Side chains at the interface of a nanobody and a Pseudomonas I78 family protein

The starting design was a nanobody (VHH) modelled against a peptidase inhibitor I78 family protein from Pseudomonas, where it sat across a helix, the following loop and a neighbouring strand.

Target sequence: MREDDPARFGPFSLTRKISMTNEEVLQTLAHLVGTRYVPELKGTICALTGRTRVVGPNEMSTRDYDAERIQIKADADLMIQSFAFN

Starting nanobody: QWQLVESGGGLVQAGGSLRLSCTASGRTFSPALMGWYRQTAGNEREWVAYINAAGNARYADSVKGRFTISRDNAKNTVYLQMNSLKPEDTAVYYCAASSPRSGLLGSASNVDSWGQGTPVTVSS

Modelled complex:
Amino acid sequence: MREDDPARFGPFSLTRKISMTNEEVLQTLAHLVGTRYVPELKGTICALTGRTRVVGPNEMSTRDYDAERIQIKADADLMIQSFAFN
Amino acid sequence: QWQLVESGGGLVQAGGSLRLSCTASGRTFSPALMGWYRQTAGNEREWVAYINAAGNARYADSVKGRFTISRDNAKNTVYLQMNSLKPEDTAVYYCAASSPRSGLLGSASNVDSWGQGTPVTVSS
């Protein structure tokens, strides 16, 4: 169930809200690969993706599994390598 | 995976220049990184350069100052301008691409898609 959804307009917008898929998140964040991580980027990623749980490089996350939580992977120079979900 | 189509290889004298291009297609979104590797017979592929969607570029030490990588996001095309070519630049040049799940193109294990290769010969 995806882009077949025609329009979500109405007086109170009663259509089902479709959150961004992990693939769409990756598309949205692709331009960040190969740039330097700064902590302020977490808020930017939340705003761009609608995701509320974003873990930076070298940060501890809770032990729970969350298929929507974004893990930022970076090298020792804080250059962003990739993104994962868990 | 993307389909990557290279062009621009050929024969050139030492000190000359060539420009390679590579266009990505086959998916609805652009690669996170595009770049180039090269290979000589009997050796592993050697990383040359990569560039991200924002235009940030990295180069192998052996080509720094002589090669320039650039990217046209609207065309999903990466270019490698090769100046001051030396006989040791002779190789098959491969376009490479990665997704945001895979990592930076300085490691061949992070490459999601390869081109077919375009041969470059630099004669002395």

Residues are numbered sequentially along each chain, not by an antibody scheme. In the binder's CDR1, Phe29 rested on target Gln27, Ala32 on Ala30 and Val33, and Leu33 on Val33. In CDR2, Asn52 hydrogen-bonded to the backbone of target Val33, and Ala53 lay against His31. In CDR3, Pro100 covered target Leu26 and Ala30 and shared a backbone hydrogen bond with Phe83, while Arg101 lay on target Leu26 and Phe85, and Leu104 on Gln81.

All structures and binding changes here came from computational prediction, not from measurement. Each mutant of the binder was compared with its parent, the best design up to that point.

1. Predicted binding after N52Y+S102Q was far worse than that of the parent. Binder Asn52 had bonded to the backbone of target Val33, whereas Ser102 had only grazed target Ser82. The mutant could not be placed reliably. Replacing a small hydrogen-bonding amide with a bulky ring was a plausible cause, but the two mutations were not separated.

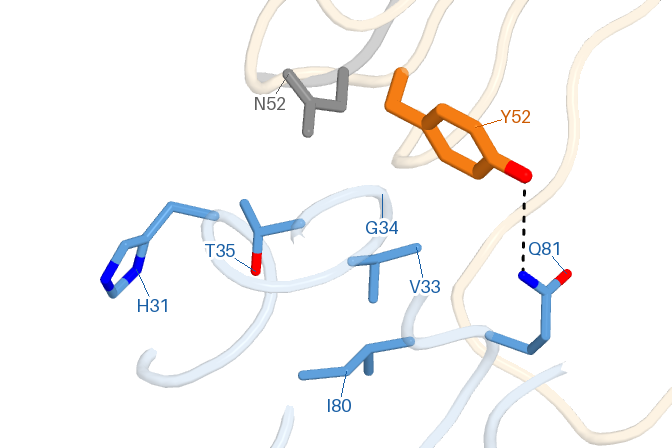
N52Y near target His31, Val33 and Gly34, with the old side chain in gray, the new one in orange and target residues in blue. Only one of the repeated predictions is pictured each time, with dashes for its possible hydrogen bonds; the text follows the consensus of the predictions, so the two can differ.

2. A53T was predicted to be a strongly affinity-enhancing mutation. Binder Ala53 had simply rested against target His31, but Thr53 hydrogen-bonded to its backbone, and binder Asn52 gained a bond to that backbone too. Threonine adds a hydroxyl with little bulk, which probably let it satisfy an exposed backbone group at the end of the helix. This mutant became the parent.

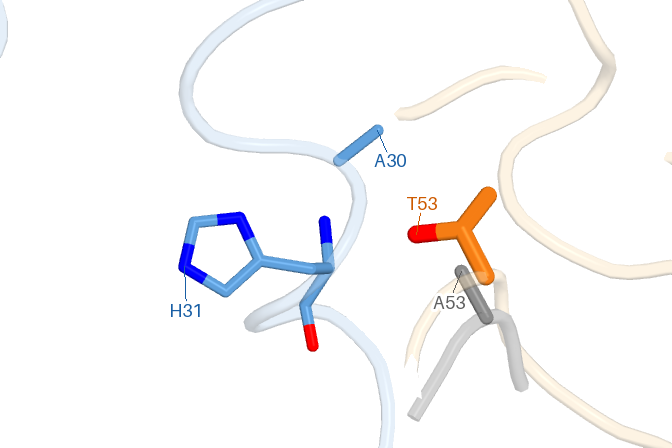
A53T beside target Ala30 and His31.

3. Against the new parent, T53F lost heavily on predicted affinity. The phenylalanine still lay against target His31, but the hydrogen bonds from binder positions 53 and 52 to that residue's backbone both disappeared. A larger nonpolar surface apparently could not replace them, and Thr53 was kept.

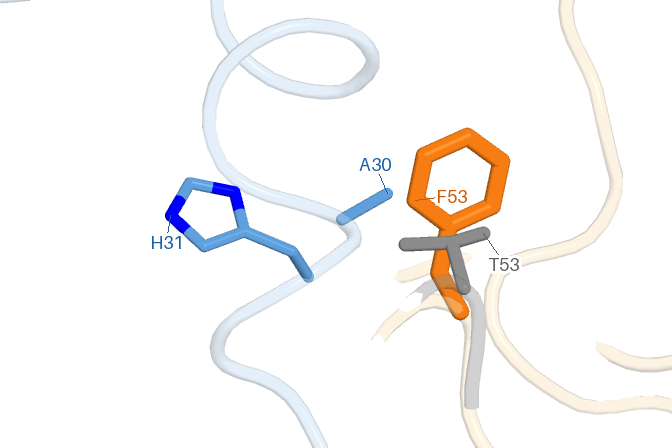
T53F beside target Ala30 and His31.

4. Introduced into the parent, A54T+R101F was a major setback for modelled binding. Binder Ala54 had only brushed target His31, while Arg101 in this parent formed a salt bridge with target Glu23 and lay across Leu26 and Phe85. No dependable arrangement emerged for the mutant. Loss of the charge pair seemed the likelier cause, although this mutant alone could not establish that.

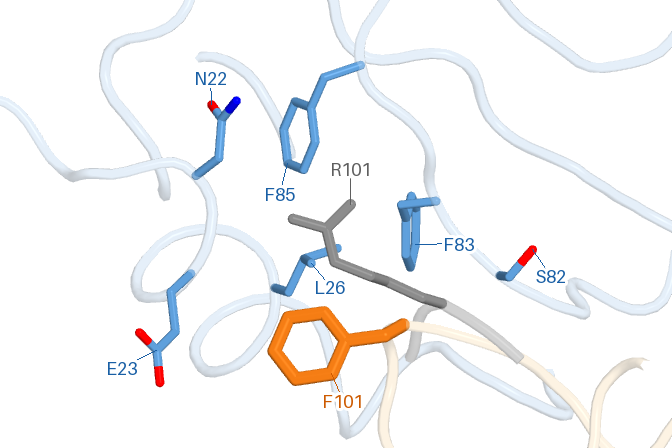
R101F among target Glu23, Leu26, Phe83 and Phe85.

5. Binding after R101V was computed to be far weaker than the parent's, and the binder's position became uncertain. Arginine offers a long hydrocarbon stem, suited to target Leu26 and Phe85, and a positive tip, suited to Glu23. Valine is hydrophobic but short, branched and uncharged, so it presumably could not do both jobs.

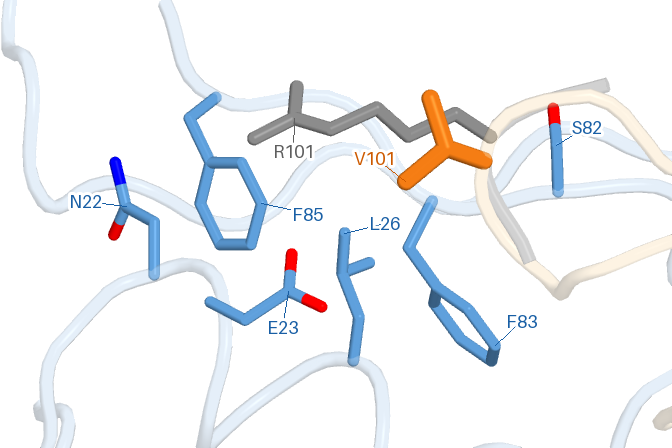
R101V among target Glu23, Leu26, Phe83 and Phe85.

6. In the modelled complex, R58L was a strongly affinity-reducing mutation. Binder Arg58 in CDR2 had made only glancing contact with target Gly34 and Met79, yet the mutant had no well-defined placement. Those slight contacts did not explain so large an effect.

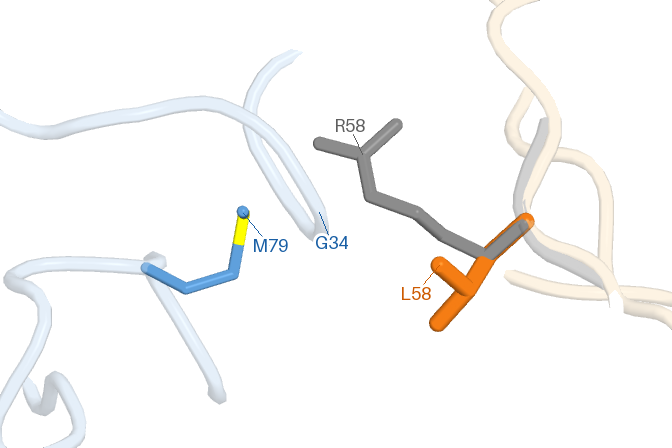
R58L near target Gly34 and Met79, with the mutant laid onto the parent's pose.

7. Against the parent, A54Q+R101V lost by a wide margin on predicted affinity. The mutant, which could not be positioned with confidence, lacked the arginine that had paired with target Glu23. R101V had already done comparable harm alone, so little could be learned about glutamine at binder position 54, next to target His31.

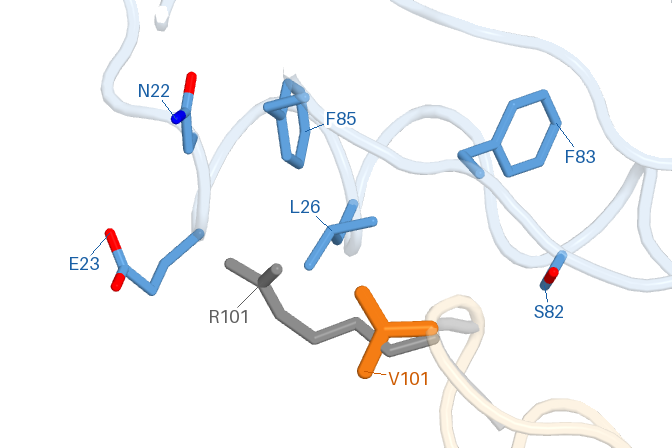
R101V from the double mutant, with target Glu23, Leu26 and Phe85.

8. P100D was a severe setback for predicted binding. Binder Pro100 had lain on target Leu26 and Ala30 while its backbone bonded to Phe83, and no trustworthy complex was obtained with aspartate. A carboxylate is costly to strip of water, so it was probably a poor match for this nonpolar patch.

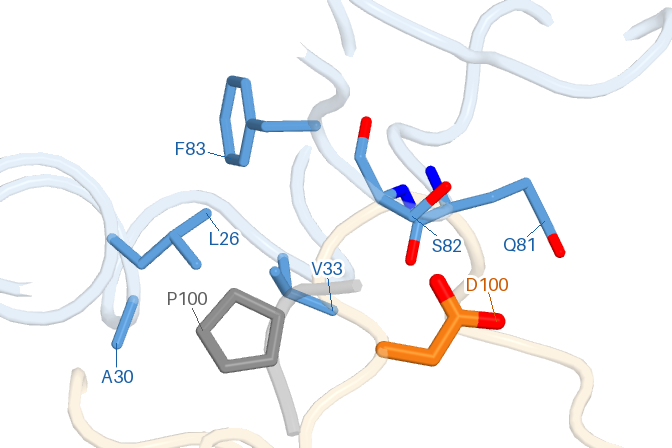
P100D superimposed on the parent's pose, near target Leu26, Ala30, Val33 and Phe83.

9. Modelled binding after T53S+P100I was far poorer than the parent's, with no reliable geometry to inspect. Serine retained a hydroxyl that might in principle bond to the backbone of target His31, as Thr53 had. Isoleucine put a branched side chain where Pro100 had fitted against target Leu26 and Ala30. Crowding there was possible, but neither mutation could be blamed individually.

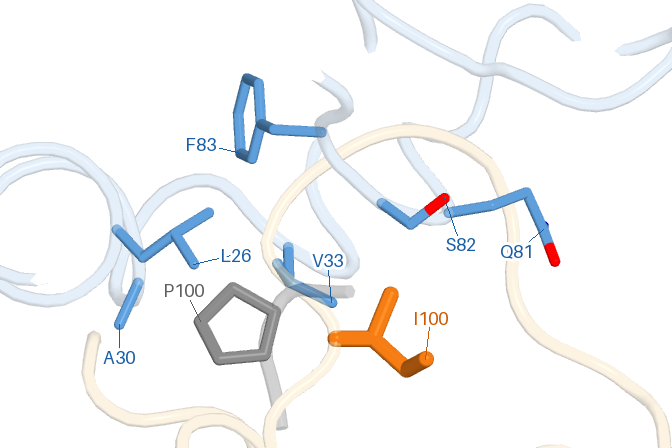
P100I superimposed on the parent's pose, near target Leu26, Ala30, Val33 and Phe83.

10. F29Y+L33Y was predicted to reduce affinity greatly. In CDR1, Phe29 had leaned on target Gln27 and Leu33 on target Val33, and the mutant's placement was uncertain. Both mutations added a hydroxyl, and L33Y also put a broad ring into a compact aliphatic contact. Either the polarity or the bulk might have been responsible.

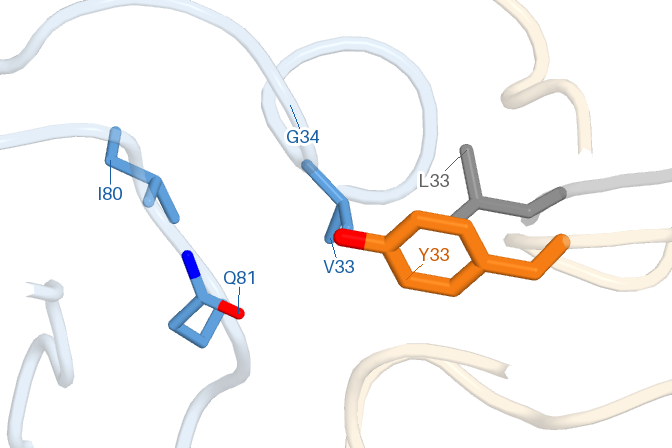
L33Y beside target Val33, Gly34, Ile80 and Gln81.

11. Against the parent, N52K lost badly on computed affinity. Binder Asn52 had hydrogen-bonded to the backbones of target His31 and Val33, and the lysine mutant found no convincing fit. Asparagine's short amide can both donate and accept hydrogen bonds, whereas lysine is longer, charged and only a donor. A need for that compact amide would also fit the earlier mutant carrying tyrosine here.

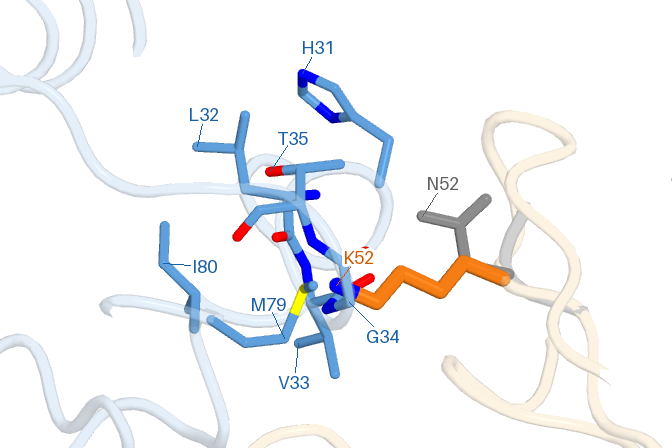
N52K laid onto the parent's pose, near target His31, Leu32, Val33 and Gly34.

12. Introduced alone, R101F was a large setback for predicted binding and left the complex poorly defined. A54T had therefore not been needed for a loss like that of mutant 4. Phenylalanine might suit target Leu26 and Phe85, but it cannot form a salt bridge with Glu23. With valine also disfavored, hydrophobicity alone appeared insufficient at binder position 101.

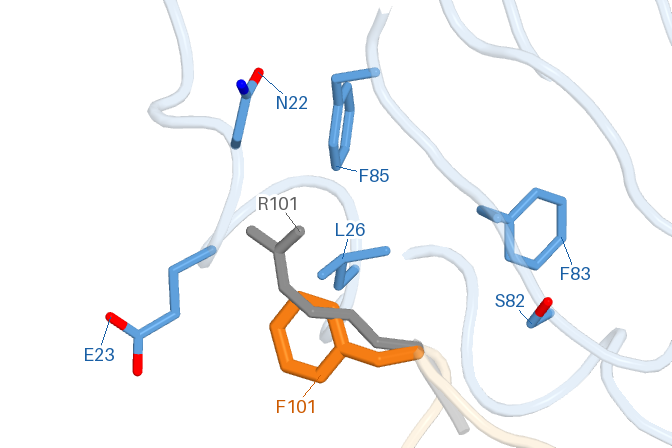
R101F as a single mutation, with target Glu23, Leu26 and Phe85.

13. Binding after G103I was expected to be far worse than the parent's. Binder Gly103 had skimmed target Gln81 and Ser82, and the mutant could not be seated reliably. Glycine needs little room and permits backbone angles that isoleucine resists, so the mutation may have crowded the target strand or reshaped CDR3.

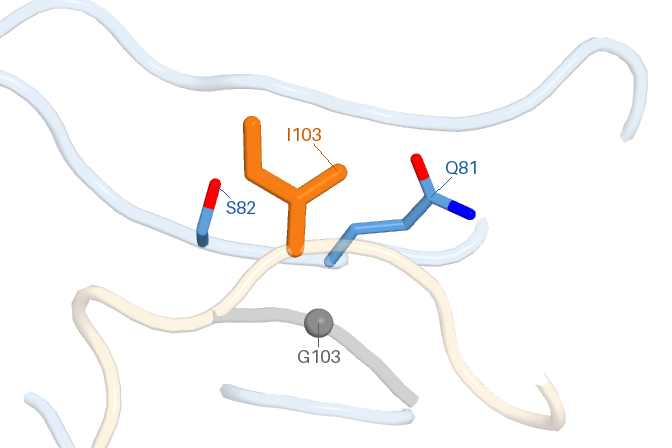
G103I beside target Gln81 and Ser82.

14. In the modelled complex, A54I was an affinity-enhancing mutation. Binder Ala54 had lightly touched target His31, and Ile54 kept that contact while just reaching Thr35. The larger nonpolar side chain may have covered more of the interface rim, though such light contacts explained the gain only in part. This mutant, carrying Thr53 and Ile54, became the parent.

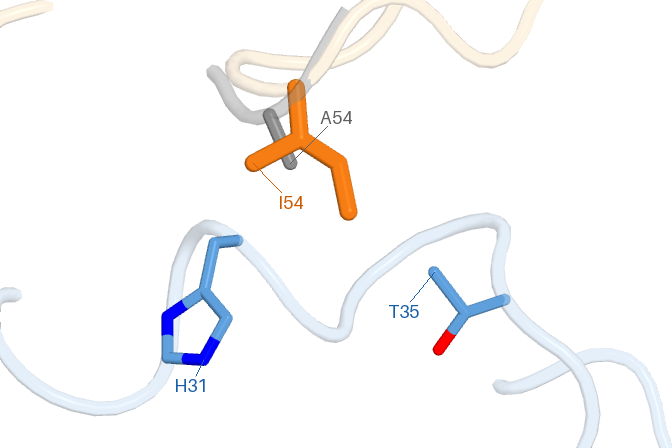
A54I beside target His31 and Thr35.

15. Against that parent, S102H+L104Q lost heavily on predicted affinity. Binder Ser102 had scarcely met target Ser82, while Leu104 had lain against Gln81, and the mutant had no dependable orientation. Histidine added bulk near the strand, and glutamine made a nonpolar contact residue polar. Either could have disturbed CDR3.

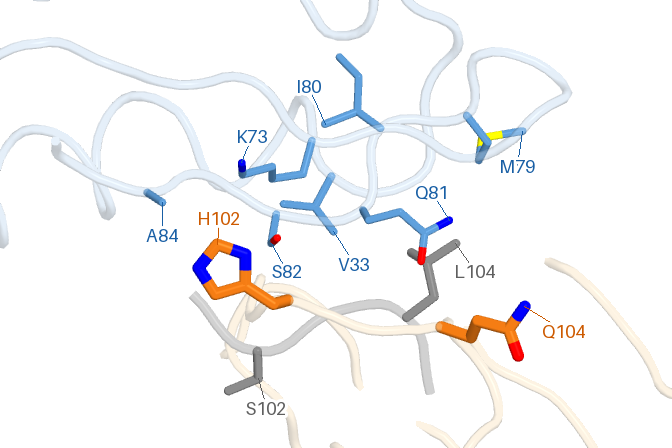
S102H+L104Q laid onto the parent's pose, near target Ile80, Gln81, Ser82 and Ala84.

16. Introduced together, P100A+G106R was an improvement for predicted binding. Binder Ala100 kept proline's contact with target Leu26 and the backbone bond with Phe83, but gave up the contact with Ala30. Binder position 106 made no consistent target contact as either glycine or arginine. The contacts did not account for the gain, and neither mutation could be credited alone. Both were carried forward.

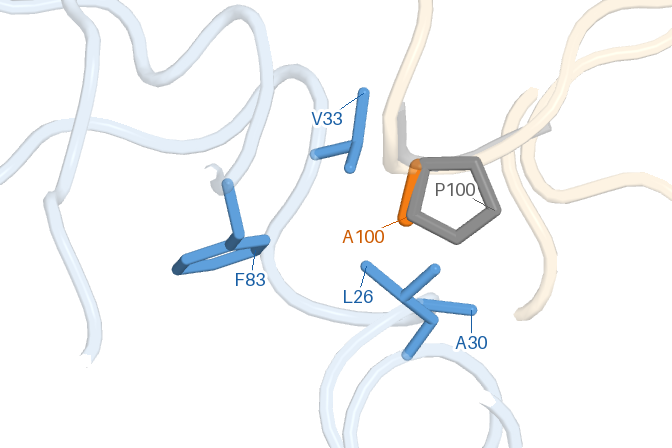
P100A beside target Leu26, Ala30, Val33 and Phe83.

The best design of the series was A53T+A54I+P100A+G106R. Its interface was modelled with confidence, and its predicted binding was far better than that of the start.

Final nanobody: QWQLVESGGGLVQAGGSLRLSCTASGRTFSPALMGWYRQTAGNEREWVAYINTIGNARYADSVKGRFTISRDNAKNTVYLQMNSLKPEDTAVYYCAASSARSGLLRSASNVDSWGQGTPVTVSS

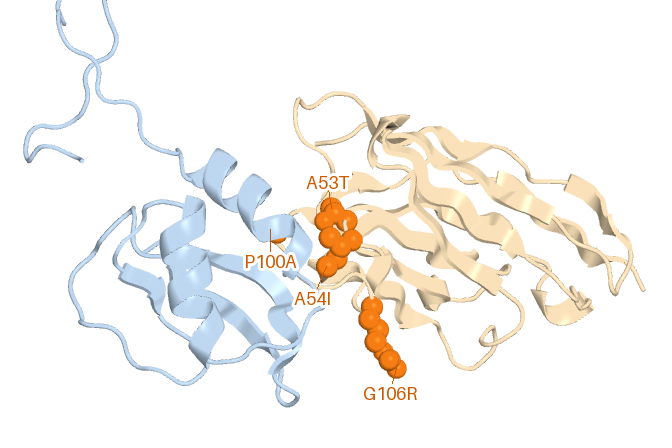
The whole final complex, with the target in pale blue, the binder in pale orange and side chains that differ from the start as orange spheres.

Around target His31 and Val33, the predictions favored small polar side chains able to bond to the backbone: asparagine at binder position 52 and threonine at 53. Threonine gave the largest gain, although its own hydrogen bond was not among the final design's main contacts, where Asn52 retained both of its bonds. Beside them, the nonpolar isoleucine was preferred to alanine at 54 and ended up resting on target His31.

In CDR3, the predictions favored a compact, uncharged residue at 100, either proline or alanine (the latter seen only with Arg106), lying on target Leu26 with its backbone bonded to Phe83. Binder position 101 called for arginine, which combined a salt bridge to target Glu23 with nonpolar contact to Leu26 and Phe85. Binder Phe29, Ala32, Leu33 and Leu104 completed the interface with nonpolar side chains, though none was varied alone.

The changes to avoid in the binder, according to the predictions, were lysine at 52, phenylalanine at 53, aspartate at 100 and purely hydrophobic replacements at 101. They also favored keeping binder Arg58 and Gly103, where light contact with the target did not mean that a residue could be freely replaced.